Side-chain swaps in a minibinder against a Labrys NTF2 family protein

The target was a nuclear transport factor 2 (NTF2) family protein from Labrys, possibly one domain of a longer chain.

Target sequence: MSDRDRIEAMVRETYARRCAGDIDGFMAMFGPEPRFRLAGDEILGDLTVEIRGHKDVRAVLERLTNAWDWSDYRVDAVVVDGDRAVVHGKGTMFYVPKQQRIATETLDILTIADGKITDFVEFCDTHMAARAMDLLPV

Starting minibinder, 65 residues: SKKREKAKKRFEKKFNRKKERHIKKNGYKSEEFDEQYEIHYEFQYDFYMLMFDIRERQKKKKKKK

Predicted starting complex, target first:
Amino acid sequence: MSDRDRIEAMVRETYARRCAGDIDGFMAMFGPEPRFRLAGDEILGDLTVEIRGHKDVRAVLERLTNAWDWSDYRVDAVVVDGDRAVVHGKGTMFYVPKQQRIATETLDILTIADGKITDFVEFCDTHMAARAMDLLPV
Amino acid sequence: SKKREKAKKRFEKKFNRKKERHIKKNGYKSEEFDEQYEIHYEFQYDFYMLMFDIRERQKKKKKKK
């Protein structure tokens, strides 16, 4: 099994765990000092602030996983180049607190070291996310 | 802390203003709506205070330099 194949398999497993809401299993795919941020304008507020450290990254991702039901999301493509993976996915995500369905598409950039995720940047439809969470100016 | 209590009050004021606008725009209120908005409030508040605490911790690390 090539290194590229191993990275792709690890990445697809990460998203399977994320989409199942398995926060313990999802966080186990991260290294000891990961970084996470949602790419976007400050209109999303604190979601676009880079979070550092396994504890703080878990705290953020756990809450997002509880608020957003990802069971209808699927990975469309994984592109691996060296220590980086780009994950394209789409689906209808469900914002649990307001019971709202949002069609969305994501592009995630992961950096991998020693078989673990060290950097996670997510690009998504930030307007739809902000609207669902009542973050837009009225 | 006093900073934290001020942050809580700012969040509550902002959230209640948005809730009032939503009710006015959609023209109704029900027990089901109230329950949904309470769940939405709980998530938003918890997340807002988590991020407040993260940023305060990061400010303290910068001051040690």

The site on the target combined nonpolar residues, including Leu47, Val60, Leu64, Pro97 and Met133, with Tyr95 and the charged Asp46, Asp56, Arg63, Lys98 and Asp134. The binder laid helix 2 along this surface, while helix 1 reached the target's C-terminal loop. All structures and outcomes were computed, and none was measured by experiment. Each trial made swaps in the parent, meaning the best design up to that point, and was compared with it. Swaps always refer to binder residues.

Trial 1. Phe43Trp/Leu50Val altered helix 2, where Phe43 lay against target Arg63, Ala67, Tyr95 and Pro97, and Leu50 against Ala59, Val60 and Arg63. For binding, the pair was predicted to be neutral, and the parent stayed. Trp43 hydrogen-bonded to the backbone of target Arg63 and reached Leu64 and Met133 but left Tyr95, while Val50 kept only Arg63. A gain at one position may have offset a loss at the other.

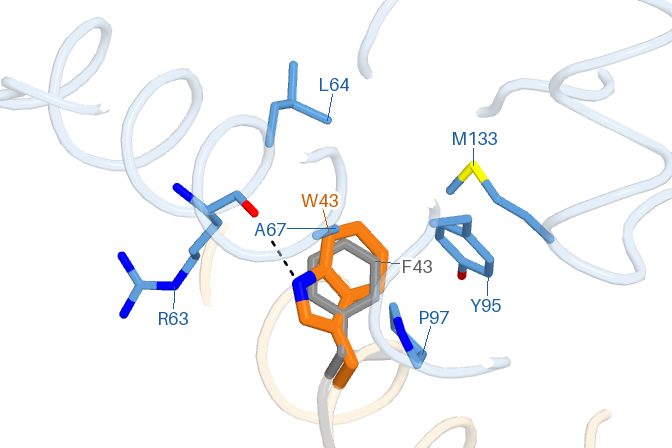
Phe43Trp, with the old side chain gray, the new one orange, and target residues including Arg63, Tyr95 and Pro97 blue. Only one of the repeated predictions is pictured each time, with dashes for its possible hydrogen bonds; the description keeps to bonds found in a majority of the models.

Trial 2. Phe47Asp/Ile54Arg put two charges into helix 2. Phe47 had sat among target Leu47, Val60, Arg63 and Leu64, and Ile54 against Asp56. Under this variant, interaction was predicted to be strongly disfavoured, and it was dropped. No reliable bound arrangement emerged. Burying a carboxylate in a largely nonpolar patch was probably costly, although Arg54 may have contributed.

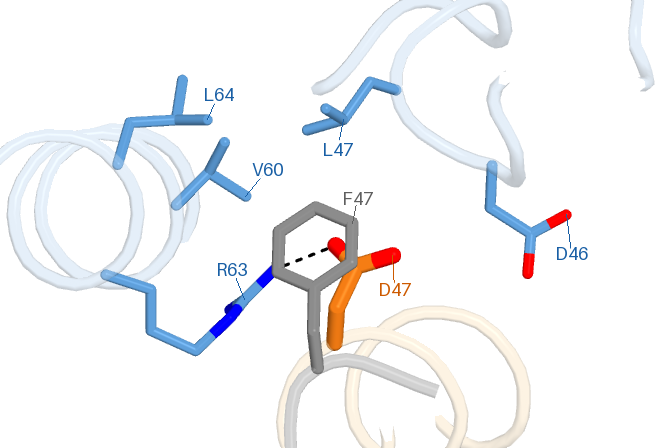
Phe47Asp with target Leu47, Val60, Arg63 and Leu64.

Trial 3. His40Tyr/Leu50Ala shortened Leu50 and replaced a helix 2 histidine that hydrogen-bonded to target Tyr95 and Asp134 and touched Lys98 and Met133. Following these swaps, the target was expected to be bound about as well as by the parent, which was retained. Tyr40 kept the bond to target Asp134 but not Tyr95, and Ala50 touched only Arg63. New packing, including Tyr40 on target Pro97, may have compensated.

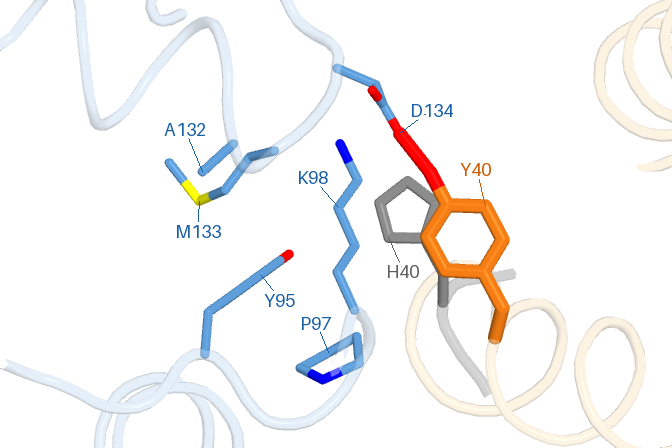
His40Tyr with target Tyr95, Pro97, Lys98 and Asp134.

Trial 4. Tyr48Trp enlarged a helix 2 residue that only grazed target Asp46. The modelled interaction was essentially unaffected, and the swap was not kept. Trp48 made no lasting contact, suggesting that this position lay outside the working interface.

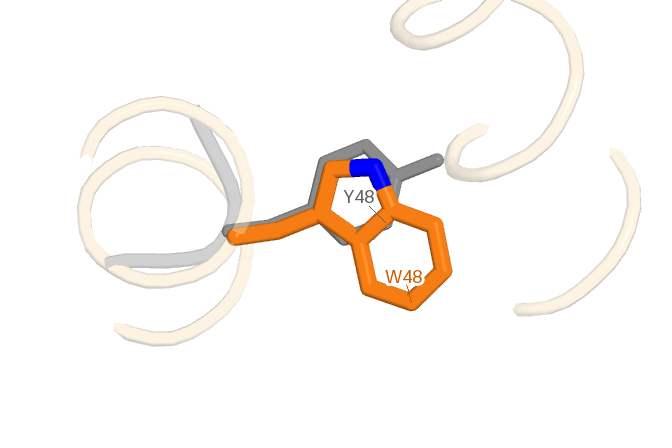
Tyr48Trp, with no target residue near enough to draw.

Trial 5. Lys18Tyr/Ile39Trp placed an aromatic ring in each helix. Lys18, in helix 1, had hydrogen-bonded to the backbone of target Asp134, and Ile39 had rested on Pro97. Predicted affinity was similar to that of the parent, which stayed. Tyr18 also bonded to target Asp134, and Trp39 covered Val96 and Pro97, so the rings seemed largely to reproduce existing contacts.

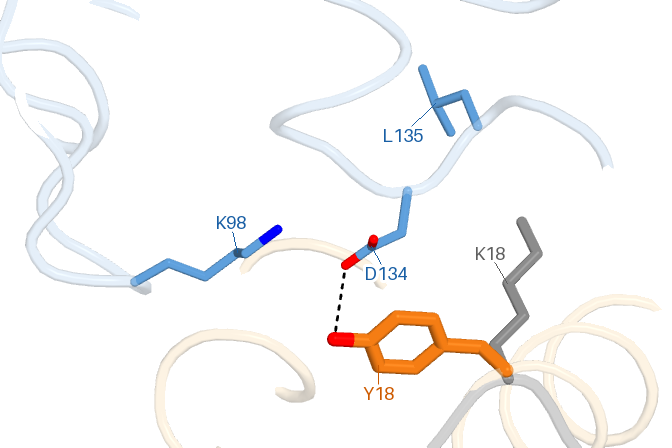
Lys18Tyr with target Lys98, Asp134 and Leu135.

Trial 6. Here Arg55Tyr was examined, replacing a helix 2 residue that formed a salt bridge with target Asp46. Computed binding was about unchanged, and arginine was retained. Tyr55 found no stable partner, so the bridge probably contributed little, as is common for ion pairs exposed to water.

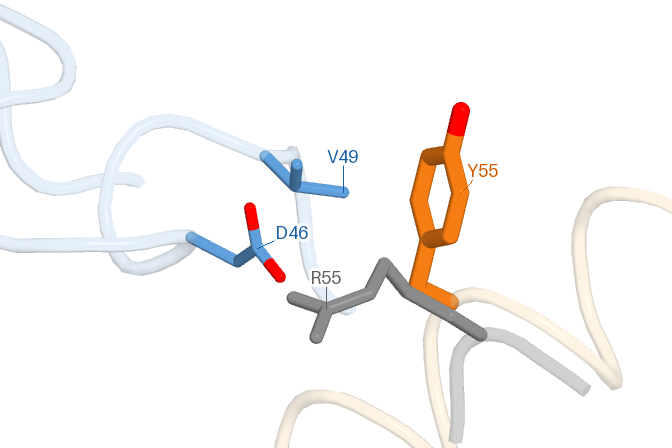
Arg55Tyr with target Asp46 and Val49.

Trial 7. Arg21Lys/Ile54Ala changed a helix 1 contact with target Val138 and the helix 2 contact with target Asp56. For binding, the pair was predicted to be detrimental, and it was discarded. The complex could not be modelled with confidence. Loss of the isoleucine's bulk was a plausible cause, but neither swap was tested alone.

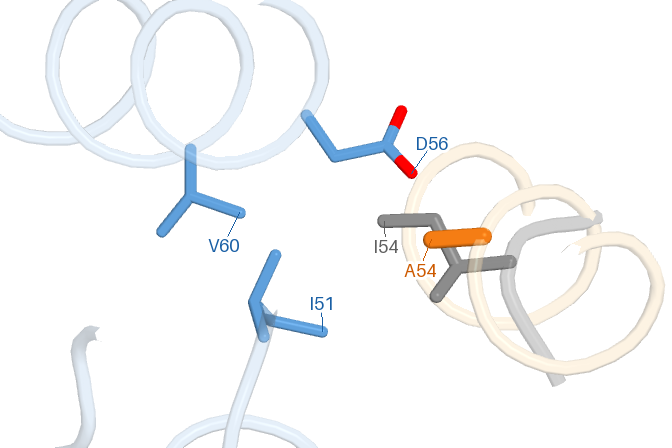
Ile54Ala with target Ile51, Asp56 and Val60.

Trial 8. Leu50Trp set a large ring where leucine had met target Ala59, Val60 and Arg63. Interaction under this variant was predicted to be heavily disfavoured, so the parent stood. The binder could not be placed reliably. Since valine and alanine had been tolerated here in paired swaps, tryptophan probably exceeded the room available against the target helix.

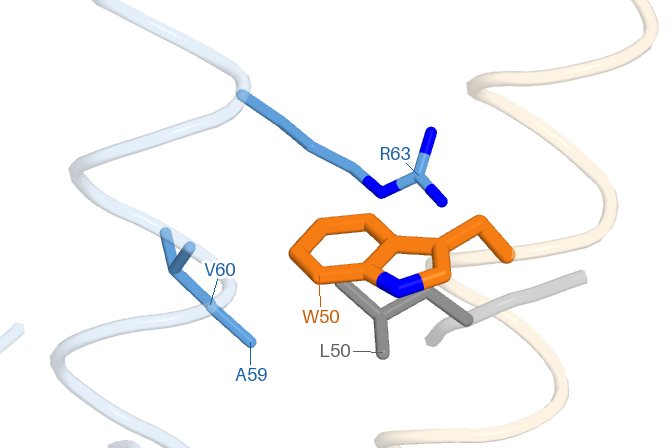
Leu50Trp with target Ala59, Val60 and Arg63.

Trial 9. Tyr37Arg/His40Phe replaced two helix 2 residues that hydrogen-bonded to target Asp134, with His40 also bonding to Tyr95. Following these swaps, the target was expected to be bound worse than by the parent, and neither was kept. No trustworthy complex resulted. Unlike histidine or the tolerated tyrosine, phenylalanine has no side-chain group to bond with Asp134, which may have mattered, though Arg37 could equally have been responsible.

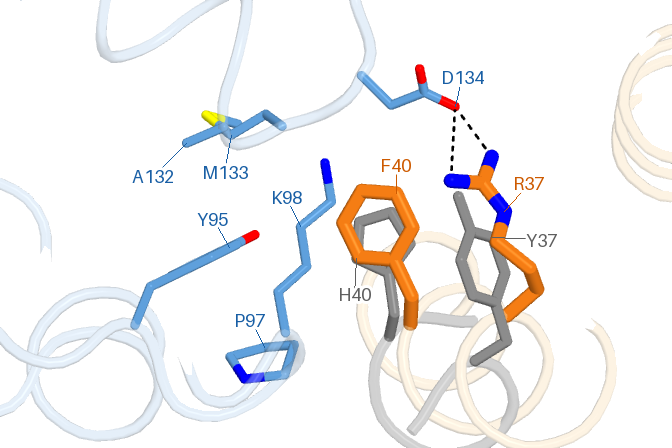
Tyr37Arg/His40Phe with target Tyr95, Lys98, Met133 and Asp134.

Trial 10. Gln44Leu removed a helix 2 amide that hydrogen-bonded to target Tyr95 and the backbone of Met133. The predicted interaction benefited, and this variant became the parent. Leu44 gave up both bonds and packed against target Met133. Hydrogen bonds at an interface must repay the cost of shedding water, so a nonpolar side chain of similar size probably suited this spot better.

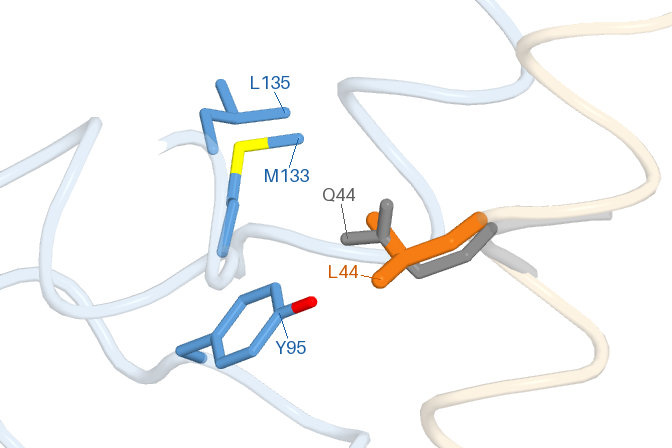
Gln44Leu with target Tyr95, Met133 and Leu135.

Trial 11. Leu44Trp/Asp46Glu enlarged the new leucine beside target Met133 and lengthened binder Asp46, which formed a salt bridge with target Arg63. Predicted affinity was lower than the parent's, and the pair was rejected. Trp44 touched target Leu135 instead, Glu46 held no contact, and binder His40 and Phe43 lost some of theirs. Crowding by the ring, the broken bridge, or both could explain this.

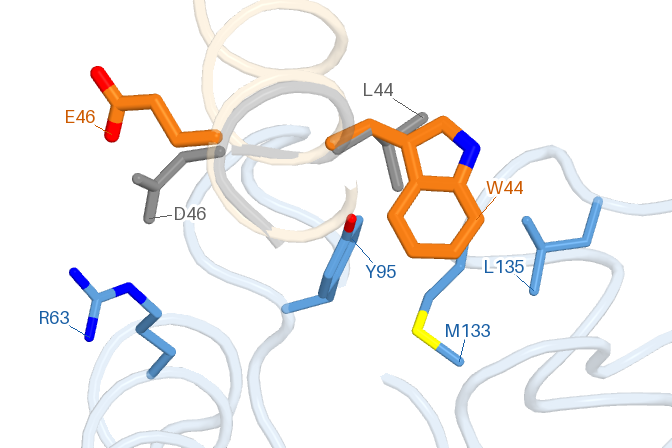
Leu44Trp/Asp46Glu with target Arg63, Tyr95, Met133 and Leu135.

Trial 12. Lys18Arg/Ile39Leu was examined next. In the parent, Lys18 bonded to the backbone of target Asp134 and Leu136, and Ile39 touched Pro97. Modelled binding was little affected, and the parent remained. Arg18 added a backbone bond to target Leu135, but Leu39 scarcely reached Pro97, and binder Phe43 and Leu44 lost their packing on Met133. These changes may have cancelled.

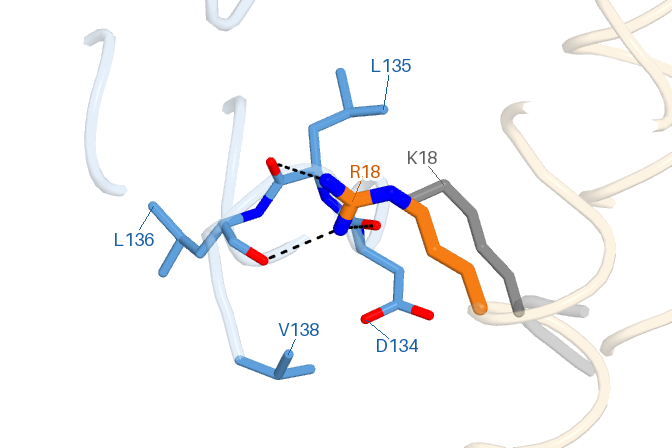
Lys18Arg with target Asp134, Leu135 and Leu136.

Trial 13. His22Lys changed a helix 1 residue with no persistent target contact. For binding, the swap was predicted to be neutral, and the parent was unchanged. Lys22 formed a salt bridge with target Asp134 but also approached Lys98, so repulsion perhaps balanced attraction.

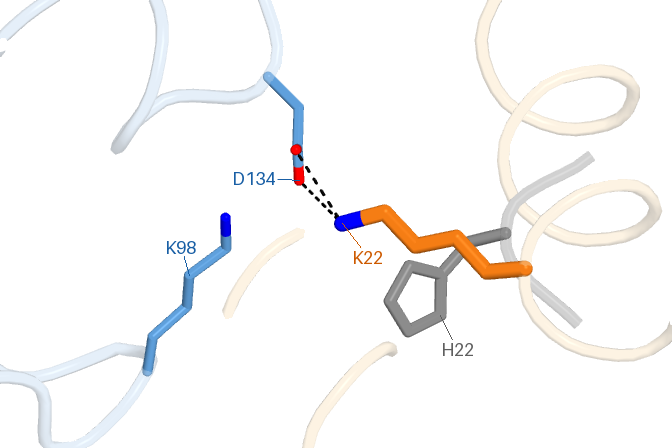
His22Lys with target Lys98 and Asp134.

Trial 14. Ile39His/Arg57His altered the helix 2 residues that touched target Pro97 and formed a salt bridge with target Asp56, respectively. Under this variant, interaction was predicted to be disfavoured, and it was set aside. His39 only brushed Pro97, and His57 made a hydrogen bond in place of the bridge. Poorer packing or weaker charge pairing could have been the cause.

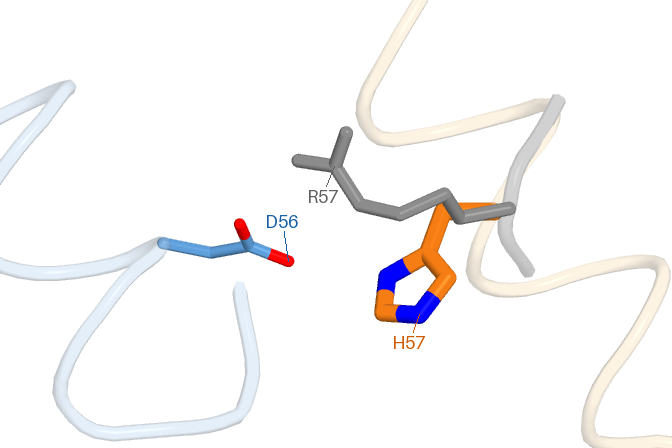
Arg57His with target Asp56.

Trial 15. Lys8Glu/Met51Leu reversed a helix 1 charge that had no regular target contact and replaced a helix 2 methionine lying on target Asp46, Val49 and Ile51. Following these swaps, the target was expected to be bound better than by the parent, and both were carried forward. Leu51 met target Asp46, Leu47 and Val60, while Glu8 stayed out of contact. Leucine may have fitted the nonpolar patch better, but an effect of Glu8 on overall charge or helix stability could not be excluded.

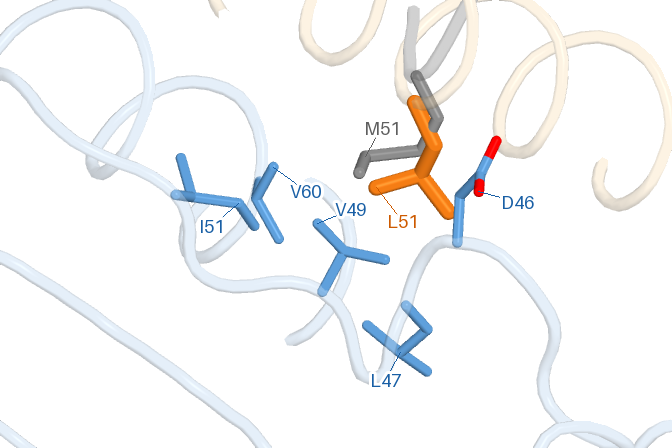
Met51Leu with target Asp46, Leu47, Val49, Ile51 and Val60.

Trial 16. Lys18Met/Gln36Lys replaced Lys18, which by now only skimmed target Asp134 to Leu136, and Gln36 of helix 2, which bonded to the backbone of target Pro97 and touched Pro97, Lys98 and Gln99. The computed interaction benefited, making this the parent. Met18 lay against target Asp134 and Leu135, Lys36 made no steady contact, and binder His40 regained a bond to Asp134 lost in trial 15. Better seating against this loop may have helped, although the swaps were not separated.

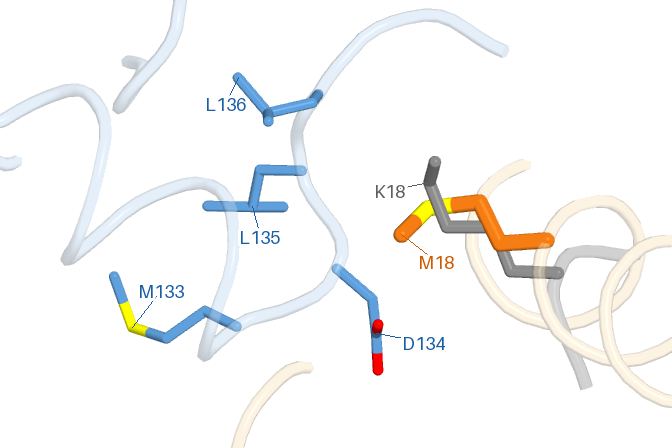
Lys18Met with target Met133, Asp134, Leu135 and Leu136.

Trial 17. His22Lys/Ile39Lys introduced lysines at His22, still without a steady partner, and Ile39, which rested on target Pro97. Predicted affinity was higher than the parent's, and both swaps were adopted. Lys22 again paired with target Asp134 near Lys98, Lys39 kept the Pro97 contact, and binder Phe43 gained packing on Arg63 and Tyr95. The neutral result for His22Lys alone hinted at a role for Lys39 or the combination, but the parent had changed since then.

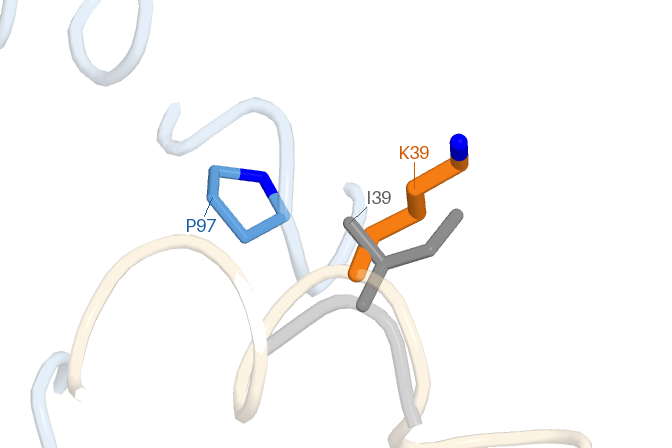
Ile39Lys with target Pro97.

Trial 18. Here Lys14Arg/Lys36Leu was examined, changing one lysine in each helix, neither in stable contact with the target. Predicted binding was about the same, and the parent was kept. Arg14 just reached target Leu135 and Leu36 engaged nothing, consistent with both being peripheral.

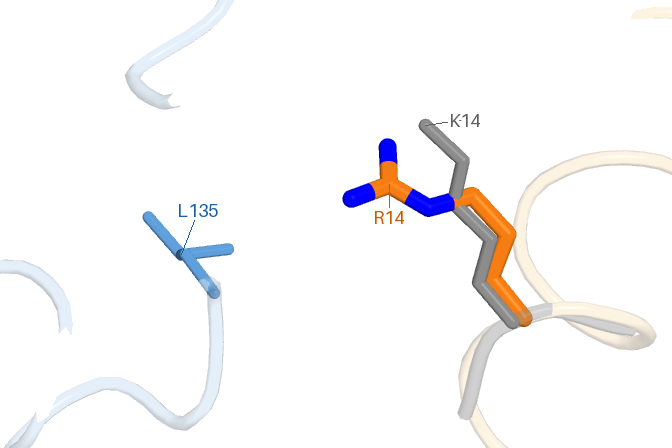
Lys14Arg with target Leu135.

The best design came from trial 17 and carried Lys8Glu/Lys18Met/His22Lys/Gln36Lys/Ile39Lys/Gln44Leu/Met51Leu. It was predicted to bind far better than the starting design, with a confidently modelled interface.

Final sequence: SKKREKAEKRFEKKFNRMKERKIKKNGYKSEEFDEKYEKHYEFLYDFYMLLFDIRERQKKKKKKK

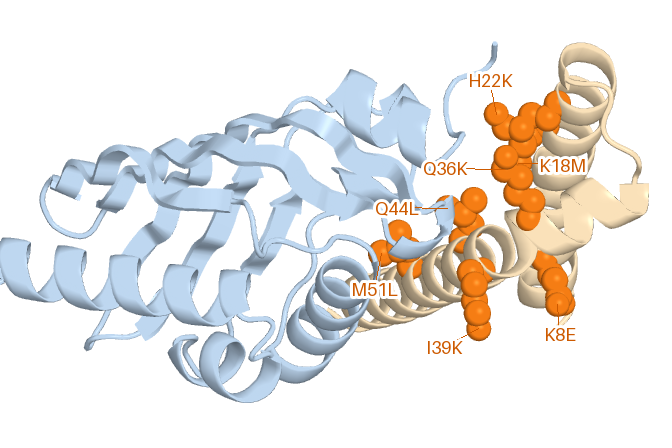
The final complex, with the target pale blue, the binder pale orange and side chains that differ from the start as orange spheres.

Overall, the predictions favoured a nonpolar stripe along binder helix 2: Phe43 between target Arg63 and Pro97, Phe47 on target Leu47, Val60 and Leu64, and leucines at 44, 50 and 51, with Ile54 at the end. Leucine in place of glutamine at 44 was the only gain traced to a single swap. Around this stripe, the favoured design kept a hydrogen-bonding ring at 40 for target Tyr95 and Asp134, an aspartate at 46 for target Arg63, and an arginine at 57 for target Asp56. It also set Met18 and Lys22 against target Asp134 and Lys39 against Pro97, each adopted as part of a pair. Binder positions 14, 48 and 55 appeared tolerant of the swaps tried.

The predictions argued most directly against great bulk at binder position 50. With less certainty, because the swaps came in pairs, they also disfavoured charge at 47 and 54, alanine at 54, tryptophan at 44, glutamate at 46, histidines at 39 and 57, and replacing the hydrogen-bonding rings at 37 and 40 together.